Student: Which surface of the target, adenosylcobinamide kinase, does this nanobody cover? Residues are numbered along each chain as shown.
Target: MIFITGGQAQGKTEFAYSFFQDKDIAAADGRCSGYGEALEAELILHLECYVLRLMQEGTDPAVFAGELIEKNGGAVVVADEIGCGIVPADAFAREYREKDGRVCQKIAAFSDEVYRVVCGLGSRIK
Starting nanobody: QVQLVESGGGSVQPGESLRLSCQASGRDSNFVRMAWYRQAPGKQRELVARIGRLGSTKYGDSAWGRFTISRDNTRNTVYLQMTSLNVEDTAVYYCNGRTWPRSREELAQNYWGRGTQVTVSS

Predicted complex (target, then binder):
Amino acid sequence: MIFITGGQAQGKTEFAYSFFQDKDIAAADGRCSGYGEALEAELILHLECYVLRLMQEGTDPAVFAGELIEKNGGAVVVADEIGCGIVPADAFAREYREKDGRVCQKIAAFSDEVYRVVCGLGSRIK
Amino acid sequence: QVQLVESGGGSVQPGESLRLSCQASGRDSNFVRMAWYRQAPGKQRELVARIGRLGSTKYGDSAWGRFTISRDNTRNTVYLQMTSLNVEDTAVYYCNGRTWPRSREELAQNYWGRGTQVTVSS
């Protein structure tokens, strides 16, 4: 697994494309794609949105992270950093930050390579 | 190395059916997805159908409702069942396998078969 993280609009998706020879990629987007699509995708975008959707449905996001590792351990995974800066006052937003952080830790620990993208530049951090 | 071998092509009349097969062999032939593409003379290669490891499918516009892709992971084989064939389906059909990206130095790779001719004529 290759995990790519960084702030919103830092060029993470273009960096992820650099792992492929072409743009004919079976992608799953956490903003709109099904959970089952993510288990077969070559590229998973917006992992943080999958976490949010699972929380809203009352499902433990850590279970989904475990399924990704087990069933799709070769995927390229992209997530926006949401745990930076001021701690939110809203209880749900604090829980989201915490659960997303735990999912990202689990994915990063499993991944062979981890990158952080800043201003279109990917730095290997694992 | 990885080898993809297509079979089941041939000449048929409009309205008839064919079943294409593609067998993958060799080291690291466990693909993340397999697909059928086709290329008619003077046209670009186009997706006909693809299938993921867990059986999810996507069909090209020309194949929707007439063709069925299936996969046997234990035999490393992908099939294309084609029905209601017409003259526009005349093409070379190519089997495709996609591997996982492993690093910045080892990108996701496409492997292609040599193709099998399908000809639909009256």

Tutor: It covers a patch with two characters. One part is greasy: the target's F15, F19, F20 and Y115, with I2 and V76 beside them. The other is acidic: the target's D22, D24, E40 and E42. On the binder, CDR1 and CDR2 mostly face the acids, while the long CDR3 reaches across both parts. Structures and outcomes here are computed, not measured: each call on binding reflects how a structure prediction model judged the modelled interface. The starting design is the first baseline.

Student: Take R53K/L54S/P101F. The first two are in CDR2, the third in CDR3. What happens?

Tutor: This candidate is predicted to bind much more weakly, so the baseline stays. In the baseline, R53 hydrogen-bonds to the backbone of the target's K71, L54 rests on L39 and E40, and P101 sits against I2, F19, F20 and V76. The model finds no reliable placement for the variant, so its new contacts can't be read. One possible reason is that serine gives up leucine's greasy surface, but the three replacements can't be separated.

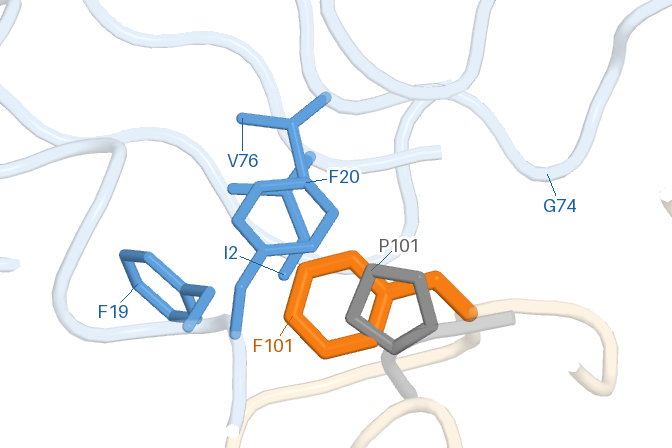
P101F, with the old side chain in gray, the new one in orange, and the target's I2, F19, F20, G74 and V76 in blue. Only one of the repeated predictions is pictured each time, with dashes for its possible hydrogen bonds; the description keeps to bonds found in a majority of the models.

Student: Next, A108Y/Q109A, both in CDR3?

Tutor: Badly damaging, by the prediction; the baseline is unchanged. A108 pairs backbone to backbone with the target's F19 and touches F20, while Q109 hydrogen-bonds to Q21. Here too the variant has no trustworthy pose. Tyrosine is far bulkier than alanine, so crowding is a plausible cause, though losing Q109's amide may matter as well.

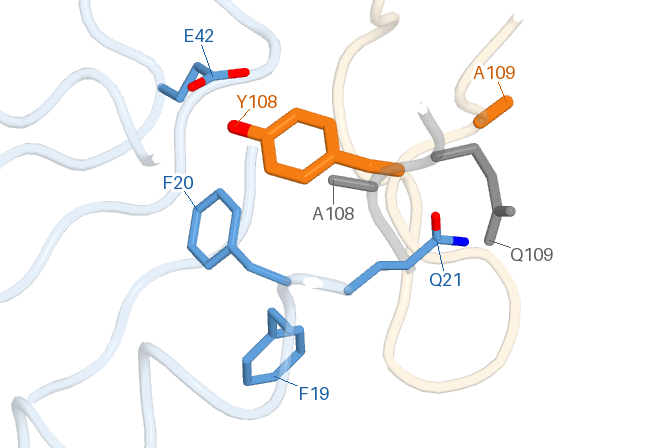
A108Y and Q109A, drawn with the target's F19, F20, Q21 and E42.

Student: What about S103M/Q109T, also in CDR3?

Tutor: It is predicted to bind more weakly, and the baseline holds. S103 has only slight contact with the target, and M103 does no better. T109 rests against Q21 but loses Q109's hydrogen bond to it. Elsewhere, R104 gains a hydrogen bond to S18 and leaves Y115. With gains and losses mixed, the contacts don't settle the cause.

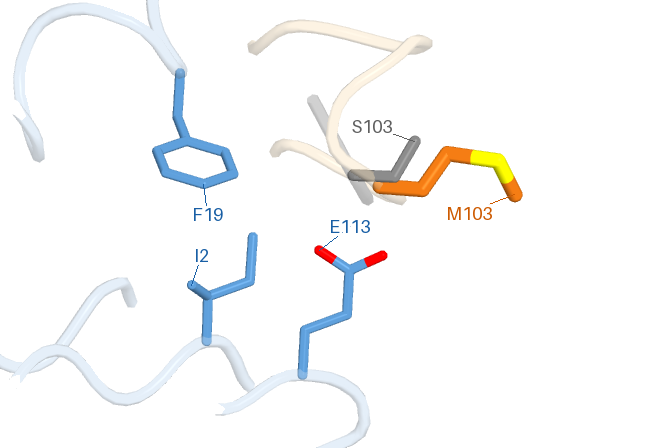
S103M, drawn with the target's I2, F19 and E113.

Student: Consider G52L/Q109E, one in CDR2 and one in CDR3.

Tutor: This one is predicted to bind more tightly, so both replacements carry forward into a new baseline. G52 only grazes the target's E40; L52 lies against A26 and E40. E109 gives up the hydrogen bond to Q21. There are costs: R50 loses its salt bridge to D24, and R33 loses the one to E42. The added greasy contact from leucine may outweigh them, but that is an inference about a pair.

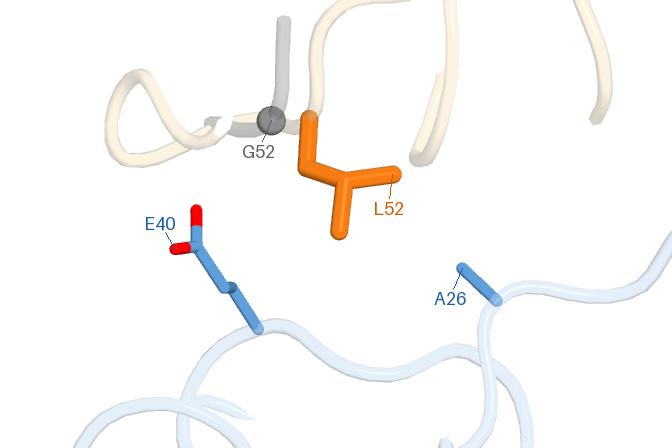
G52L, drawn with the target's A26 and E40.

Student: Now R53K/L107K, in CDR2 and CDR3?

Tutor: Tolerated: predicted binding is about the same, and the baseline stays. K53 loses R53's hydrogen bond to the K71 backbone and is left with a faint contact to E40. K107 keeps L107's contact with F19 and adds a hydrogen bond to the backbone of S18. The loss and the gain may roughly cancel.

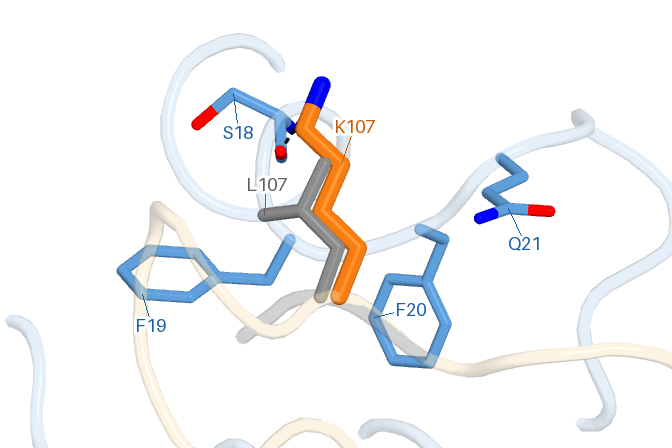
L107K, drawn with the target's S18, F19, F20 and Q21.

Student: And V32S/R104L/L107K? That is one CDR1 position and two in CDR3.

Tutor: Predicted to be advantageous; all three replacements join the baseline. V32 merely lies against the acidic E42, while S32 also hydrogen-bonds to it. L104 stays among F15, F19 and Y115, and touches S18 in place of R104's hydrogen bond there. K107 again bonds to the S18 backbone. A likely reason is better matching of polarity, with a hydroxyl beside an acid and leucine among aromatics, though no single replacement can claim the gain.

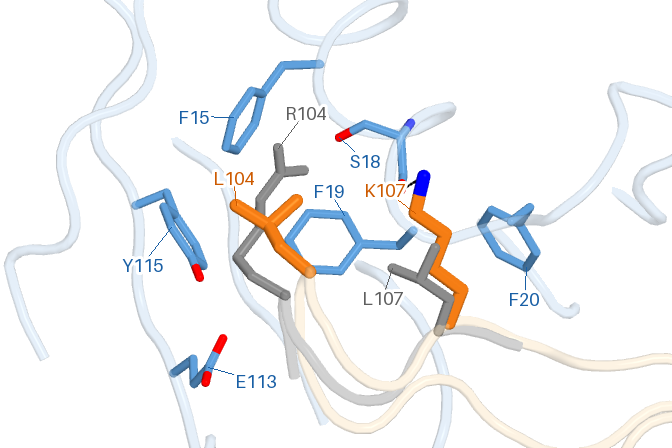
R104L and L107K, drawn with the target's F15, S18, F19, F20, E113 and Y115.

Student: From there, L54A/L104G trims one side chain in CDR2 and one in CDR3.

Tutor: Weaker binding is predicted, and the baseline is kept. A54 still touches E40 but loses L39 and the backbone hydrogen bond to E40. G104 has no side chain to set against F15, S18, F19 and Y115, leaving only a backbone hydrogen bond to E113. Lost greasy surface is the probable reason, at one position or both.

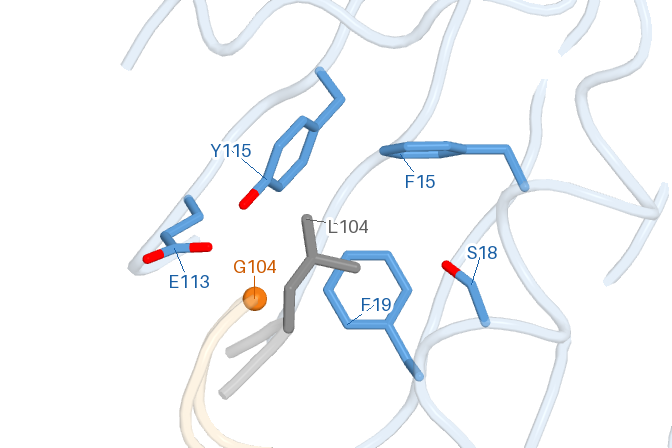
L104G, drawn with the target's F15, S18, F19, E113 and Y115.

Student: How does R33K/K107Y do, in CDR1 and CDR3?

Tutor: It is predicted to bind more tightly than the baseline and replaces it, with both changes carried forward. K33 keeps R33's hydrogen bond to the D24 backbone and its salt bridge to D24, and adds a salt bridge to E42. Y107 gives up K107's bond to S18 but spreads over F19, F20 and Q21. An aromatic ring suits phenylalanine neighbors, which may help, but the two effects aren't isolated.

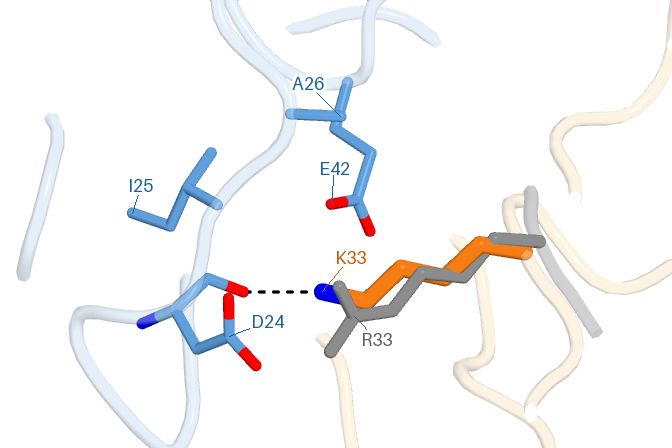
R33K, drawn with the target's D24, I25, A26 and E42.

Student: What if CDR3 takes W100I/Y107K?

Tutor: Little changes; the pair is predicted to be tolerated, without displacing the baseline. I100 keeps W100's contact with G74 but loses A75. K107 regains the hydrogen bond to the S18 backbone and gives up Y107's contacts with F20 and Q21. One kind of contact seems to stand in for another.

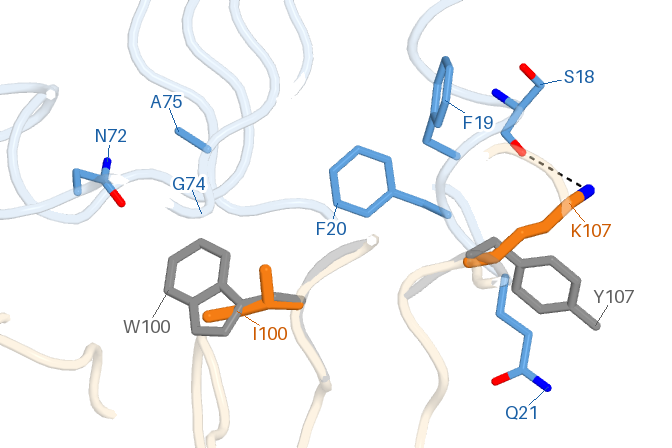
Y107K and W100I, drawn with the target's S18, F19, F20, Q21, N72, G74 and A75.

Student: Then K33R/L104R/N110D. The first two bring back starting residues, in CDR1 and CDR3, and the third is new, also in CDR3.

Tutor: That is predicted to bind more weakly, so the baseline remains. R33 keeps its bonds to D24 and E42. R104 trades L104's contact with S18 for one with F15. N110 hydrogen-bonds to Q21 and D22 through its side chain; D110 keeps only its backbone bond to Q21 and puts a negative charge near D22. Repulsion between those acids is a fair suspect, but not a proven one.

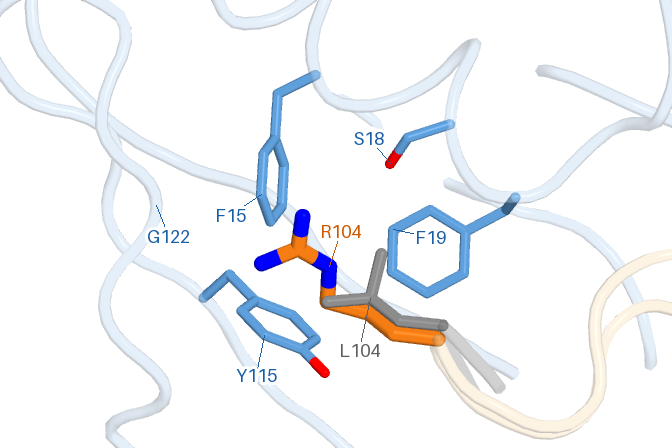
L104R, drawn with the target's F15, S18, F19, Y115 and G122.

Student: R53K again, this time with S103G in CDR3?

Tutor: A large loss is predicted, and the baseline stands. K53 again loses the hydrogen bond to the K71 backbone, while G103 has the same slight contacts as S103, with I2, F19 and E113. The same R53K was tolerated alongside L107K, so these contacts don't explain so big a drop.

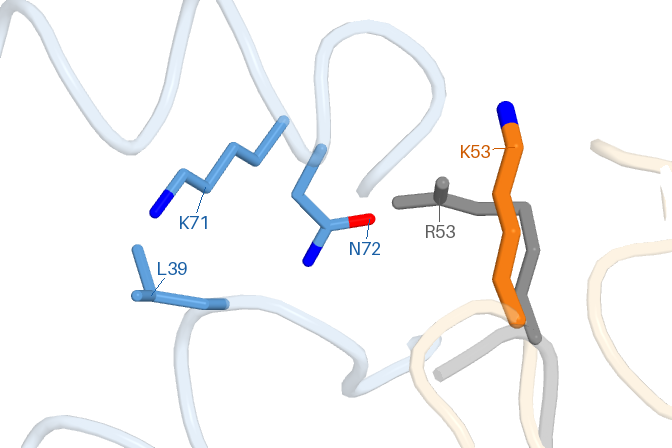
R53K, drawn with the target's L39, K71 and N72.

Student: Try S32F/L52D/P101I, one replacement in each CDR.

Tutor: Severely damaging, according to the prediction; the baseline is untouched. S32 hydrogen-bonds to E42, L52 covers A26 and E40, and P101 sits on I2 and F19. The variant can't be placed with confidence, so what replaces those contacts is unknown. D52 would put an acid where leucine lay beside E40, which may contribute.

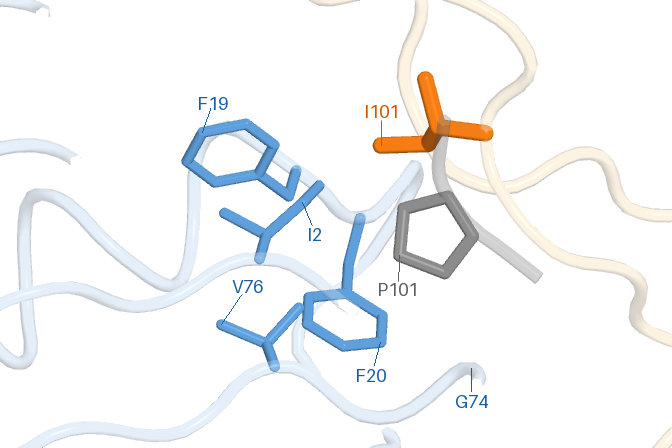
P101I, laid onto the earlier design's pose, with the target's I2, F19, F20, G74 and V76.

Student: And L54G/R98H, in CDR2 and CDR3?

Tutor: The predicted binding is weaker, and the baseline carries on. G54 keeps the backbone hydrogen bond to E40 but loses the contact with L39 and E40. R98 makes salt bridges to D22 and E42 and bonds to the D24 backbone; H98 keeps only a hydrogen bond to E42 and contacts with it and F20. Histidine usually carries less positive charge than arginine, a likely handicap among these acids.

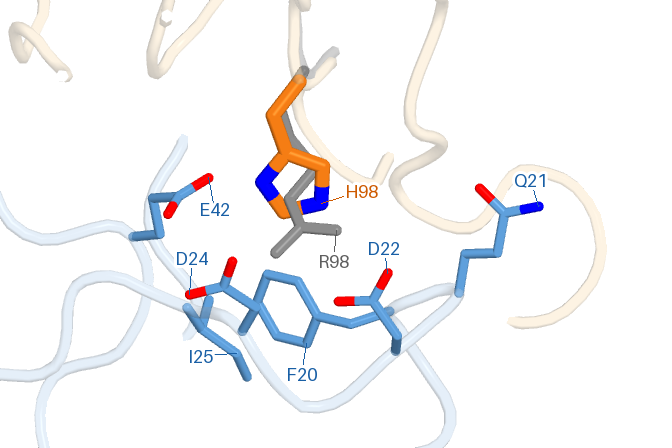
R98H, drawn with the target's F20, Q21, D22, D24, I25 and E42.

Student: How about S56E/R98Q/P101L, with one in CDR2 and two in CDR3?

Tutor: Predicted binding falls sharply, leaving the baseline in place. S56 grazes E40, R98 bridges D22 and E42, and P101 touches I2 and F19. The variant's pose is too uncertain to read. Adding a negative charge and removing a positive one both look unfavorable against an acidic patch, though P101L could also contribute.

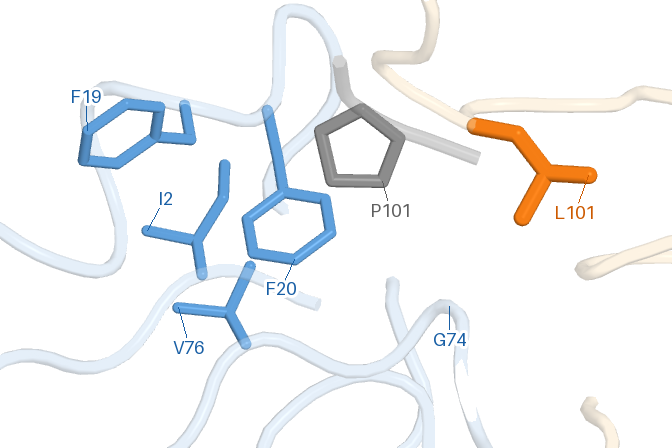
P101L, drawn with the target's I2, F19, F20, G74 and V76.

Student: R102Q/L104S, both in CDR3?

Tutor: Much weaker binding is predicted, and the baseline doesn't move. Q102 has the same faint contacts as R102, with I2 and E113. S104 keeps F19 but loses S18 and Y115. Small, polar serine is a poor stand-in for leucine here, yet the contacts don't show why the drop is so large.

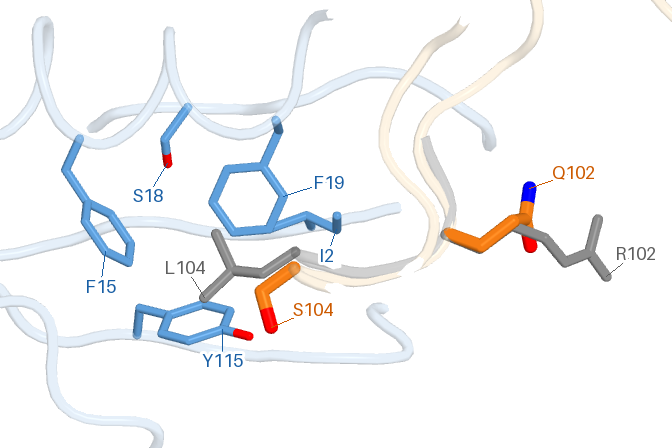
L104S and R102Q, drawn with the target's I2, F15, S18, F19 and Y115.

Student: And S32H/G55S/E109D, one in each CDR?

Tutor: Strongly damaging, by prediction, so the baseline keeps its place. H32 swaps S32's hydrogen bond to E42 for one to the E40 backbone. S55 keeps G55's backbone bond to E40, and D109 stays at the edge of Q21 as E109 did. L54 loses L39. That is a modest shift, and it doesn't account for the size of the effect.

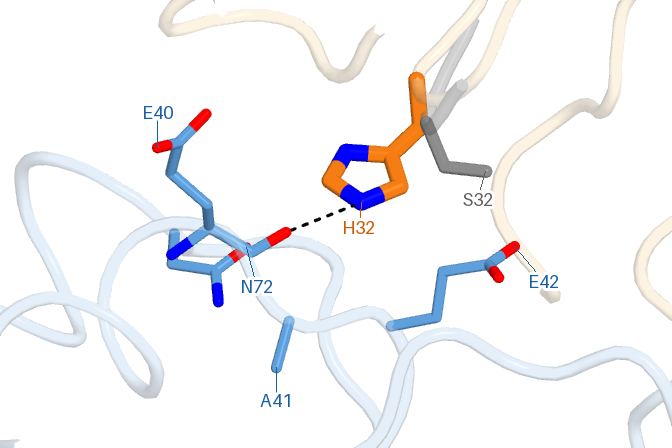
S32H, drawn with the target's E40, A41, E42 and N72.

Student: So which design is best overall?

Tutor: The baseline set by R33K/K107Y, predicted to bind far more tightly than the starting design. Against that start it carries V32S/R33K/G52L/R104L/L107Y/Q109E.
Best design: QVQLVESGGGSVQPGESLRLSCQASGRDSNFSKMAWYRQAPGKQRELVARILRLGSTKYGDSAWGRFTISRDNTRNTVYLQMTSLNVEDTAVYYCNGRTWPRSLEEYAENYWGRGTQVTVSS

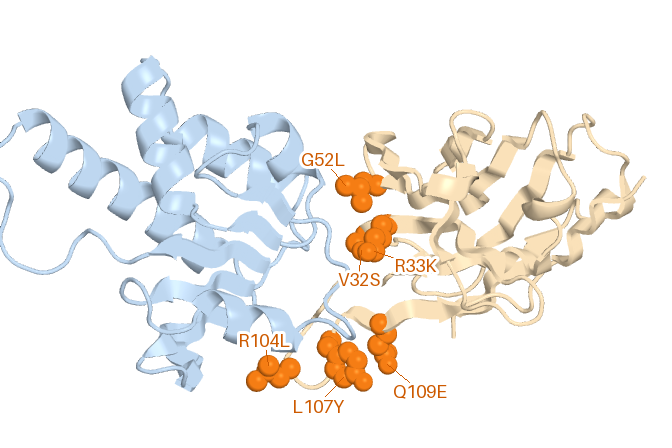
The whole final complex, target in pale blue and binder in pale orange, with the side chains that differ from the start as orange spheres.

Student: What does this target want from a binder?

Tutor: Against the acids D22, D24, E40 and E42, the predictions favor positive charge at 33 and 98. Lysine or arginine can bridge D24 and E42 from 33, while both replacements of R98 came in weaker candidates. Serine at 32 suits E42. Leucine fits at 52 and 54; every smaller residue tried at 54 belonged to a losing combination. R53 looks worth keeping, though lysine was tolerated once.

Against the greasy part, the predictions favor leucine at 104 and proline at 101, where phenylalanine, isoleucine and leucine all appeared in much weaker candidates. Position 107 is more flexible, taking tyrosine or lysine, and isoleucine was tolerated at 100. Small A108 and amide-bearing N110 are best left alone.

Avoid new acids facing D22 or E40, and avoid stripping side chains from 54 or 104. Since the replacements came in groups, treat these as leanings for each position, not proofs; whether any of these designs really binds is unknown.